A phenylalanine on a surface helix, close to a stretch of acidic side chains, marks this site on the target, the serine/threonine-protein kinase RsbW from Actinomycetes. A 94-residue minibinder faces it with an N-terminal loop and two helices.

Target sequence: MSVSHQEPQSGESENALAGVELRMSADPTQLSIVRAVAADIAMRQDFDLDSIEDLKLAVDEACSTLISLATRGAVLSAHFVVVDGSVRVSTKVGSRRSAPPDRESFGWRVLSALVDSVTTWVAPQPGEGDYEVHIDLVKRSVGTVNA

Starting binder sequence: SLPPISLEELRKLGKEQVTRRALIILNDMKPDEDEEDLEAKLEDLKDRMLERMRYVAERLTNYDEKKVEAIVKDFEKDVEEIMEEVKEEWKKRN

Co-folded model of the target and the binder:
Amino acid sequence: MSVSHQEPQSGESENALAGVELRMSADPTQLSIVRAVAADIAMRQDFDLDSIEDLKLAVDEACSTLISLATRGAVLSAHFVVVDGSVRVSTKVGSRRSAPPDRESFGWRVLSALVDSVTTWVAPQPGEGDYEVHIDLVKRSVGTVNA
Amino acid sequence: SLPPISLEELRKLGKEQVTRRALIILNDMKPDEDEEDLEAKLEDLKDRMLERMRYVAERLTNYDEKKVEAIVKDFEKDVEEIMEEVKEEWKKRN
């Protein structure tokens, strides 16, 4: 009787691999770390080589876009969650800009080509006069059924 | 899907992105980094941007190898020009 499911553990460690959050300075030299984590998570989810490379390039592009918008000294966050064989990546950074990335930009065309879903949104940071810019990605493994 | 654009407009957009990202690299250089450190960071940027250009161009041209190779080659020249300008600016500051 394998009706799905059970409550996973509580808290942020309920999916040990899938619940990884990176916080780093918004600095291009940090991108190799983000790519390495993305690759490891995708590999553990049995993504094929092309999908692993797609995810690595997508997180690199998303984070590069956010770094270009970041205020000086901002922290870049990348949060990886695995849901039903898909990797979801939530990236964000503090920025003085209230406008999200242009959906017709080169970078957005790159993201749209590499992942199954990409969204962006901006939230004000109360009391600070700054904004928080988000780019959220979803990459599925090959196949329609969570293989 | 995104509206189609010409390969020339794609190249222009790519140049704009490389410029912005190369300036971030320049402005984030630490006092103890030298020209070789800058060169390494710019070469890494170039490799990644060429890969991205190829990926998008393939999809815009329905994988026409001749058109893809042409735009990637032209874009590489653009990137190298930007890299040289950034290195010259770094030398003026240091």

All structures and binding effects here are computed, and would need experiments to confirm them. Each mutant is made from the running best, initially the starting binder, and compared with it. A substitution is carried forward only where stated.

## Mutant 1: E51D

The binder's E51, on helix 2, rests against the target's L57, near the like charge of its E53. Is E51D a gain or a loss for binding, in your view?

Seemingly neither; the prediction is a wash. The shorter aspartate keeps no consistent contact with the target. The L57 contact may be worth little, or its loss may be offset by reduced repulsion.

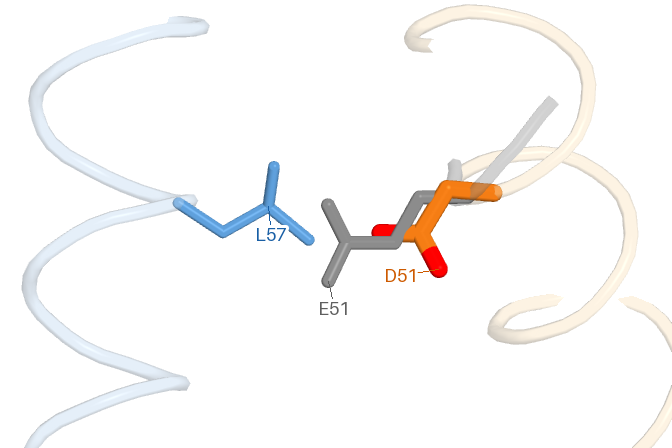
E51D near the target's L57, with the old side chain gray, the new one orange and target residues blue. Dashes in these pictures mark polar contacts in a single prediction; the description keeps to bonds found in a majority of the models.

## Mutant 2: P3E

In the binder's loop, P3 makes a backbone hydrogen bond to the target's R109. What verdict would you give P3E?

Unfavorable; predicted binding goes down. The mutant cannot be placed reliably on the target, so contacts offer no explanation. Proline restricts backbone motion, which may help this particular design.

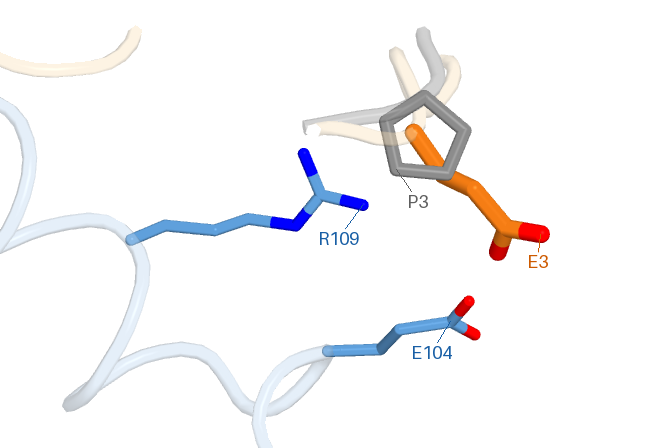
P3E laid onto the earlier design's pose, beside the target's E104 and R109.

## Mutant 3: L13F

The binder's L13, on helix 1, lies against the target's phenylalanine, F106. How does L13F bind compared with the running best?

It is predicted to bind more weakly, and its bound arrangement is uncertain. Aromatic rings can pair favorably, but a rigid, bulkier side chain may not fit this spot beside F106.

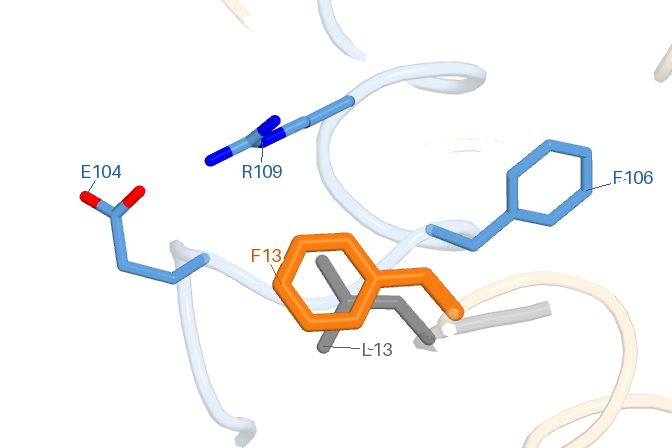
L13F with the target's E104, F106 and R109.

## Mutant 4: R52F

From helix 2, the binder's R52 forms salt bridges with the target's D60 and E61 and leans on its F106 and V110. What's the binding verdict on R52F?

Unfavorable: weaker computed binding, with no dependable placement. Phenylalanine could suit the nonpolar neighbors, but it probably leaves the acidic pair short of a positive partner.

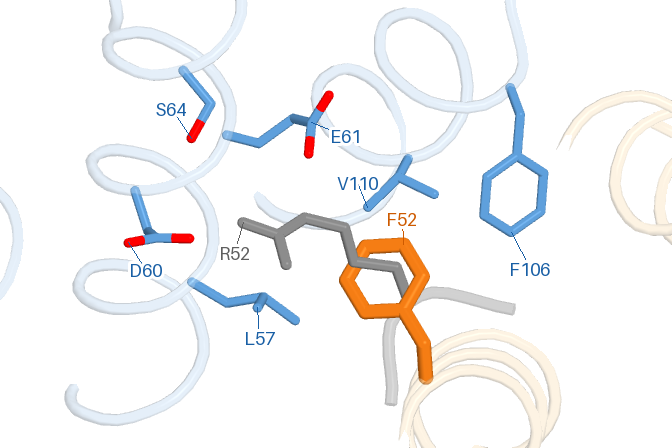
R52F among the target's D60, E61, F106 and V110.

## Mutant 5: R48T

On helix 2, the binder's R48 forms a salt bridge with the target's D60 but sits near its positively charged R35. Does R48T raise, lower or preserve binding?

It is predicted to preserve it. Threonine only grazes D60, and the binder's R21 loses its hydrogen bond to the target's T65. Relief from the repulsion with R35 may balance these losses.

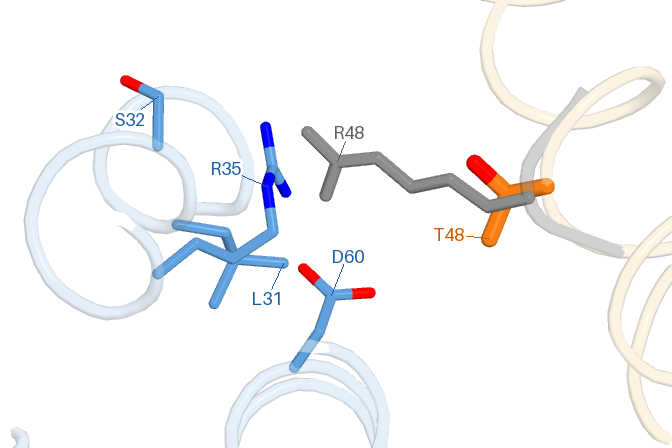
R48T with the target's L31, S32, R35 and D60.

## Mutant 6: Y55R

The binder's Y55, on helix 2, hydrogen-bonds to the target's D54 and touches its A113 and L114. Would you call Y55R a gain or a loss?

A large predicted gain, and it becomes the running best. Arginine forms salt bridges with the target's D50 and D54 while lying against its L57 and L114. A charged tip on a long hydrocarbon stem seems well matched to acids bordered by leucines.

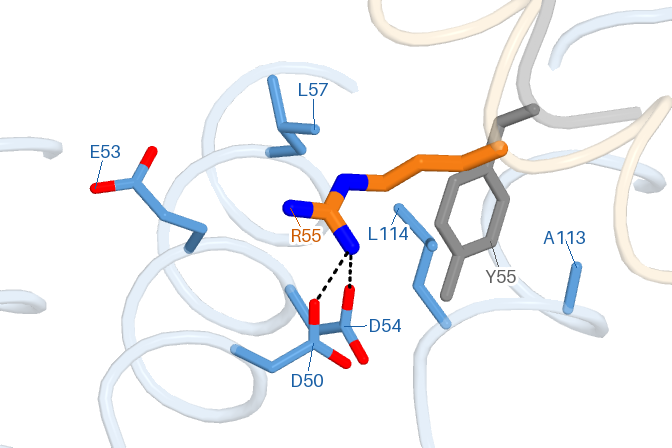
Y55R among the target's D50, D54, L57, A113 and L114.

## Mutant 7: R48L

The binder's R48 still pairs with the target's D60, close to its R35. What verdict would you give R48L?

Unfavorable; modelled binding falls. Leucine makes only glancing contact with the target's L57 and D60. It removes the repulsion along with the salt bridge, but its shape may fit too poorly to make the exchange worthwhile.

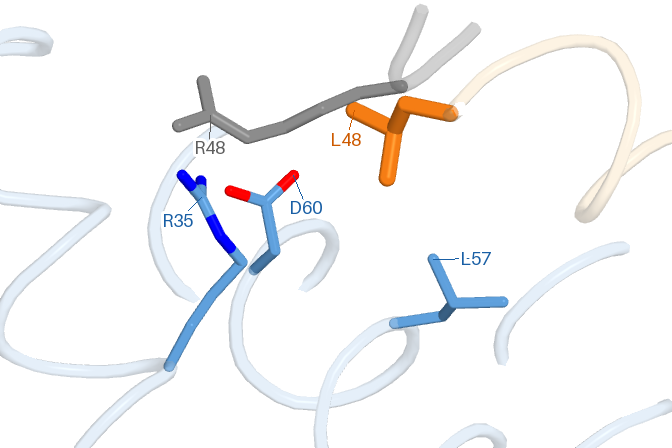
R48L with the target's R35, L57 and D60.

## Mutant 8: R55G

The binder's R55 now links the target's D50 and D54 and contacts its L57 and L114. How does R55G compare with the running best?

It is expected to bind more weakly. Glycine has no side chain and holds no lasting contact with the target. The lost salt bridges and packing are the likely cause, and glycine may also loosen helix 2.

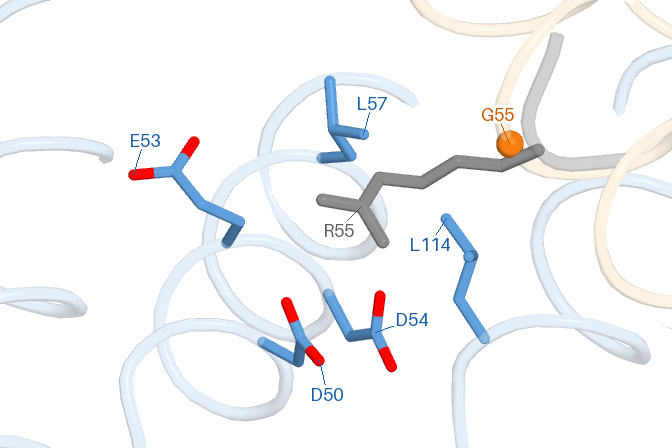
R55G with the target's D50, D54, L57 and L114.

## Mutant 9: R52K

The binder's R52 spans the target's acidic D60 and E61 and its nonpolar F106 and V110. What's the binding verdict on R52K?

Favorable: much stronger predicted binding, so R52K joins Y55R in the running best. Lysine keeps those salt bridges and contacts, and also settles against the target's L57 and D60. Its slimmer tip may deliver the same charge with a closer fit. Read alongside R52F, this suggests that both charge and shape matter here.

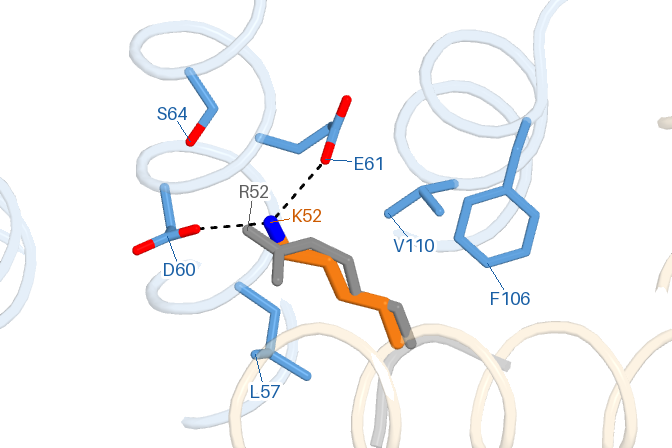
R52K among the target's L57, D60, E61, F106 and V110.

## Mutant 10: L13Q

The binder's L13 offers a nonpolar surface to the target's F106. Does L13Q raise, lower or preserve binding?

It preserves computed binding. Glutamine brushes the target's E104, S105, F106 and R109. Elsewhere, the binder's P3 gains contact with the target's E104, and the binder's I24 and I25 with the target's P28, while salt bridges from the binder's R55 and R59 to the target's D50 and D54, respectively, disappear. These shifts may cancel, and position 13 seems to tolerate polarity better than a bulky ring.

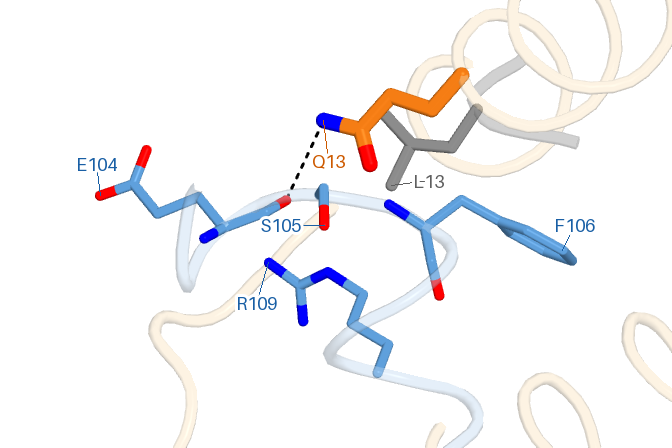
L13Q with the target's E104, S105, F106 and R109.

## Mutant 11: L10K

One turn earlier on helix 1, the binder's L10 also meets the target's F106. Is L10K a gain or a loss?

A large predicted loss, with no trustworthy bound structure. Leucine probably helps shield the ring from water, and burying a charge in its place would be costly.

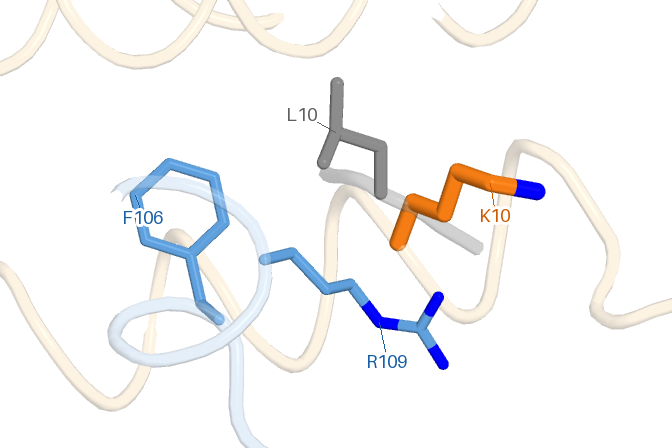
L10K beside the target's F106 and R109.

## Mutant 12: P4W

The binder's loop residue P4 only skims the target's R109. What verdict would you give P4W?

Neutral; predicted binding is flat. Tryptophan's contact with R109 is just as faint, suggesting that this position offers a large ring little to rest against.

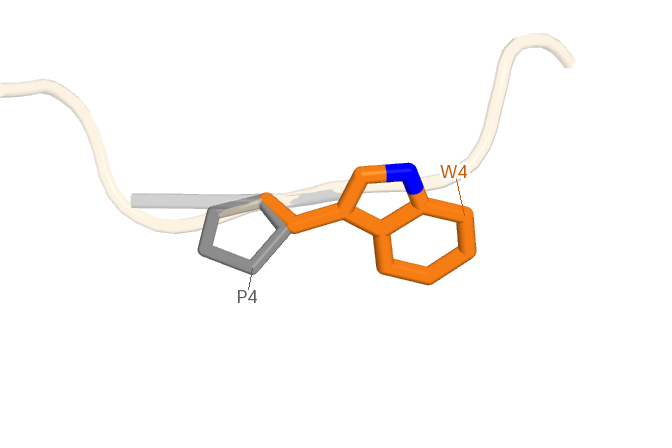
P4W, with no target residue near enough to be drawn.

## Mutant 13: G14A

The binder's G14, on helix 1, is just within reach of the target's F106. How does G14A compare with the running best?

It is modelled to bind about equally well. The added methyl group meets F106. Meanwhile, the target's R35 gains a salt bridge with the binder's D44 and contact with the binder's R48, which loses its bridge to the target's D60. The new contacts apparently bring no net benefit.

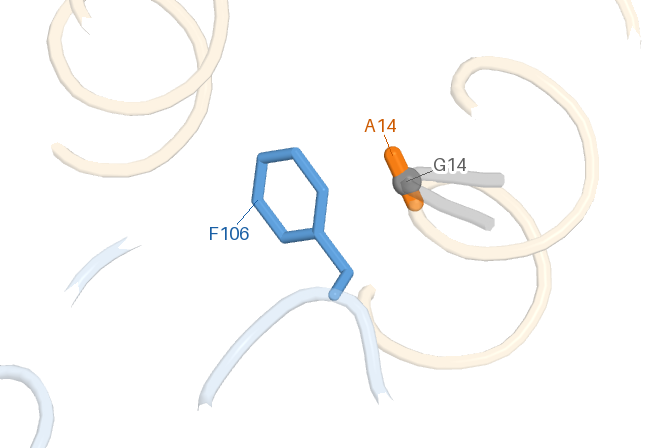
G14A beside the target's F106.

## Mutant 14: L10R

The running best retains L10 against the target's F106. What's the binding verdict on L10R?

Unfavorable: far weaker predicted binding, and the mutant's placement is unresolved. Arginine and lysine fare alike, supporting the inference that a positive charge is unwelcome in this nonpolar contact. The target's nearby R109 may add repulsion.

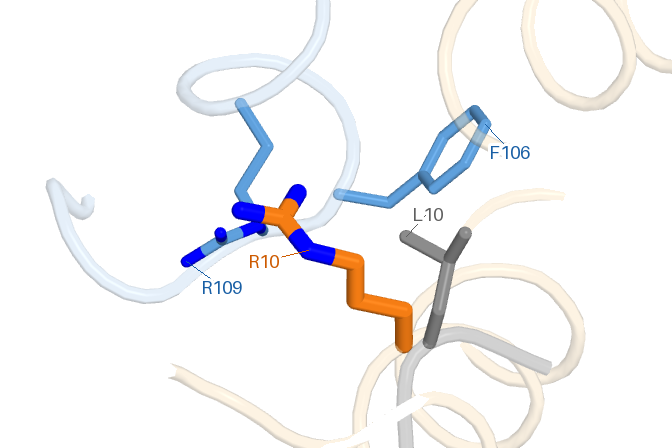
L10R laid onto the earlier design's pose, beside the target's F106 and R109.

## Mutant 15: Q17K

The binder's Q17, on helix 1, also sits against the target's F106. Does Q17K raise, lower or preserve binding?

It lowers predicted binding. Lysine keeps the F106 contact and forms a salt bridge with the target's E61, and the binder's R59 gains contact with the target's A113. However, the binder's R21 loses its own bridge to E61 and its hydrogen bond to the target's T65. The new charge may displace a better-placed partner.

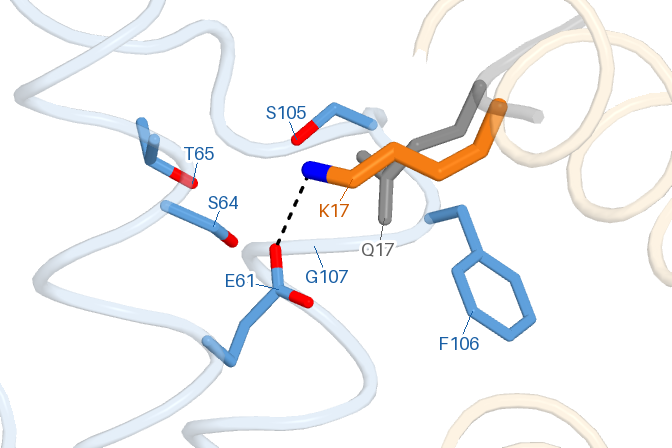
Q17K with the target's E61, S64, T65 and F106.

## Mutant 16: R48V

The binder's R48 remains salt-bridged to the target's D60 and near the like charge of its R35. Would you call R48V a gain or a loss?

A predicted gain, and R48V is carried into the running best. Valine nestles against R35, which forms a salt bridge with the binder's D44. That bridge also appears with G14A without benefit, so it is unlikely to be the whole explanation. A short side chain branched near the backbone may remove the repulsion while fitting better than leucine.

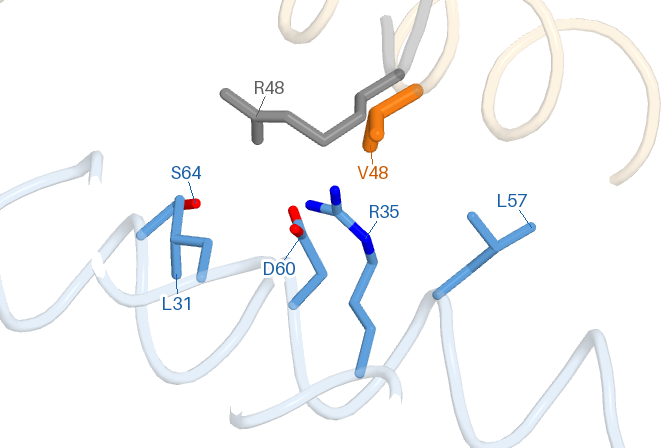
R48V among the target's L31, R35, L57 and D60.

## Mutant 17: P3E

With R48V/R52K/Y55R in place, the binder's P3 still hydrogen-bonds through its backbone to the target's R109. What verdict would you give P3E here?

Neutral; computed binding holds level. Glutamate keeps the backbone bond, though the binder's L2 loses contact with the target's S112. The same substitution is unfavorable in the starting binder, so better contacts along helix 2 may make proline's stiffness less important.

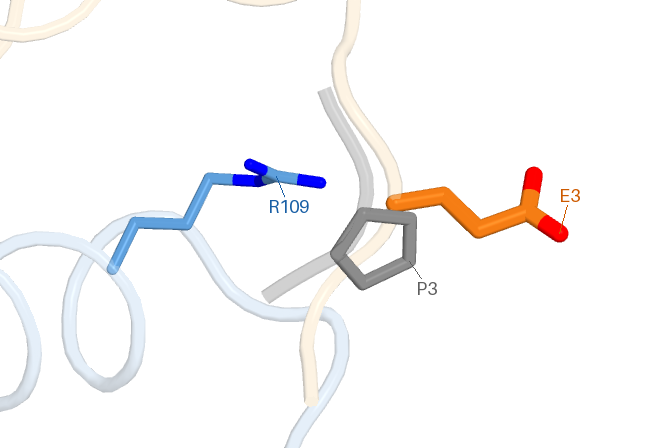
P3E beside the target's R109.

## Mutant 18: V48T

The binder's V48 rests on the target's R35. How does V48T compare with the running best?

It is predicted to bind much as the running best does, so valine stays. Threonine has nearly the same shape and keeps the R35 contact, suggesting that shape counts for more than hydrophobicity here. The neutral result for R48T comes from a different background, without R52K/Y55R.

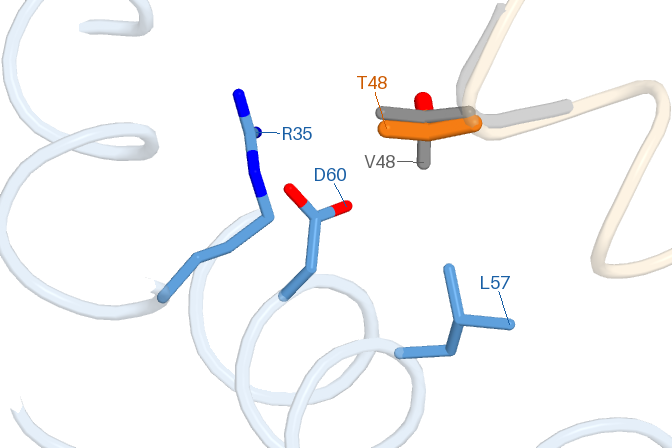
V48T with the target's R35, L57 and D60.

## What the target wants

The best design overall is R48V/R52K/Y55R, predicted to bind far better than the starting binder, with a confidently modelled interface.

Final binder sequence: SLPPISLEELRKLGKEQVTRRALIILNDMKPDEDEEDLEAKLEDLKDVMLEKMRRVAERLTNYDEKKVEAIVKDFEKDVEEIMEEVKEEWKKRN

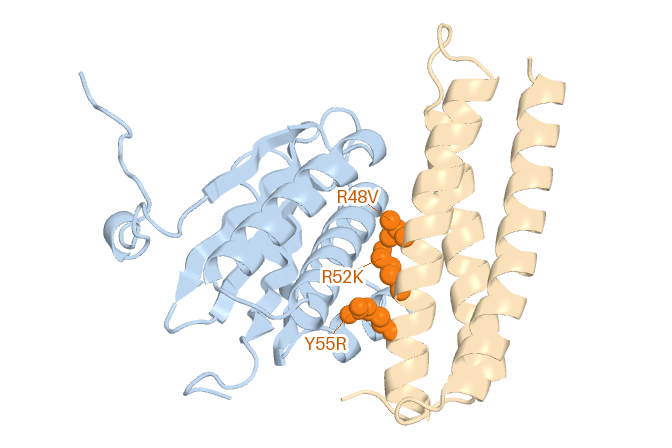
The whole final complex, with the target pale blue, the binder pale orange and the side chains of R48V/R52K/Y55R as orange spheres.

The predictions favor long, positive side chains where helix 2 faces the target's acids: lysine at binder position 52 for D60 and E61, and arginine at 55 for D50 and D54, each also touching nonpolar surface. At position 48, beside the target's R35, they favor compact, uncharged valine or threonine.

Around the target's F106, the best design keeps the binder's L10, L13, Q17, M49 and M53, and leucine at 10 looks especially important. It also keeps the binder's R21 paired with the target's E61, and the loop backbone bonded to the target's R109.

The predictions disfavor positive charge at binder positions 10 and 17, phenylalanine at 13 or 52, leucine at 48 and glycine at 55. On this target, an added positive charge appears most useful where it reaches an acid without displacing an existing partner.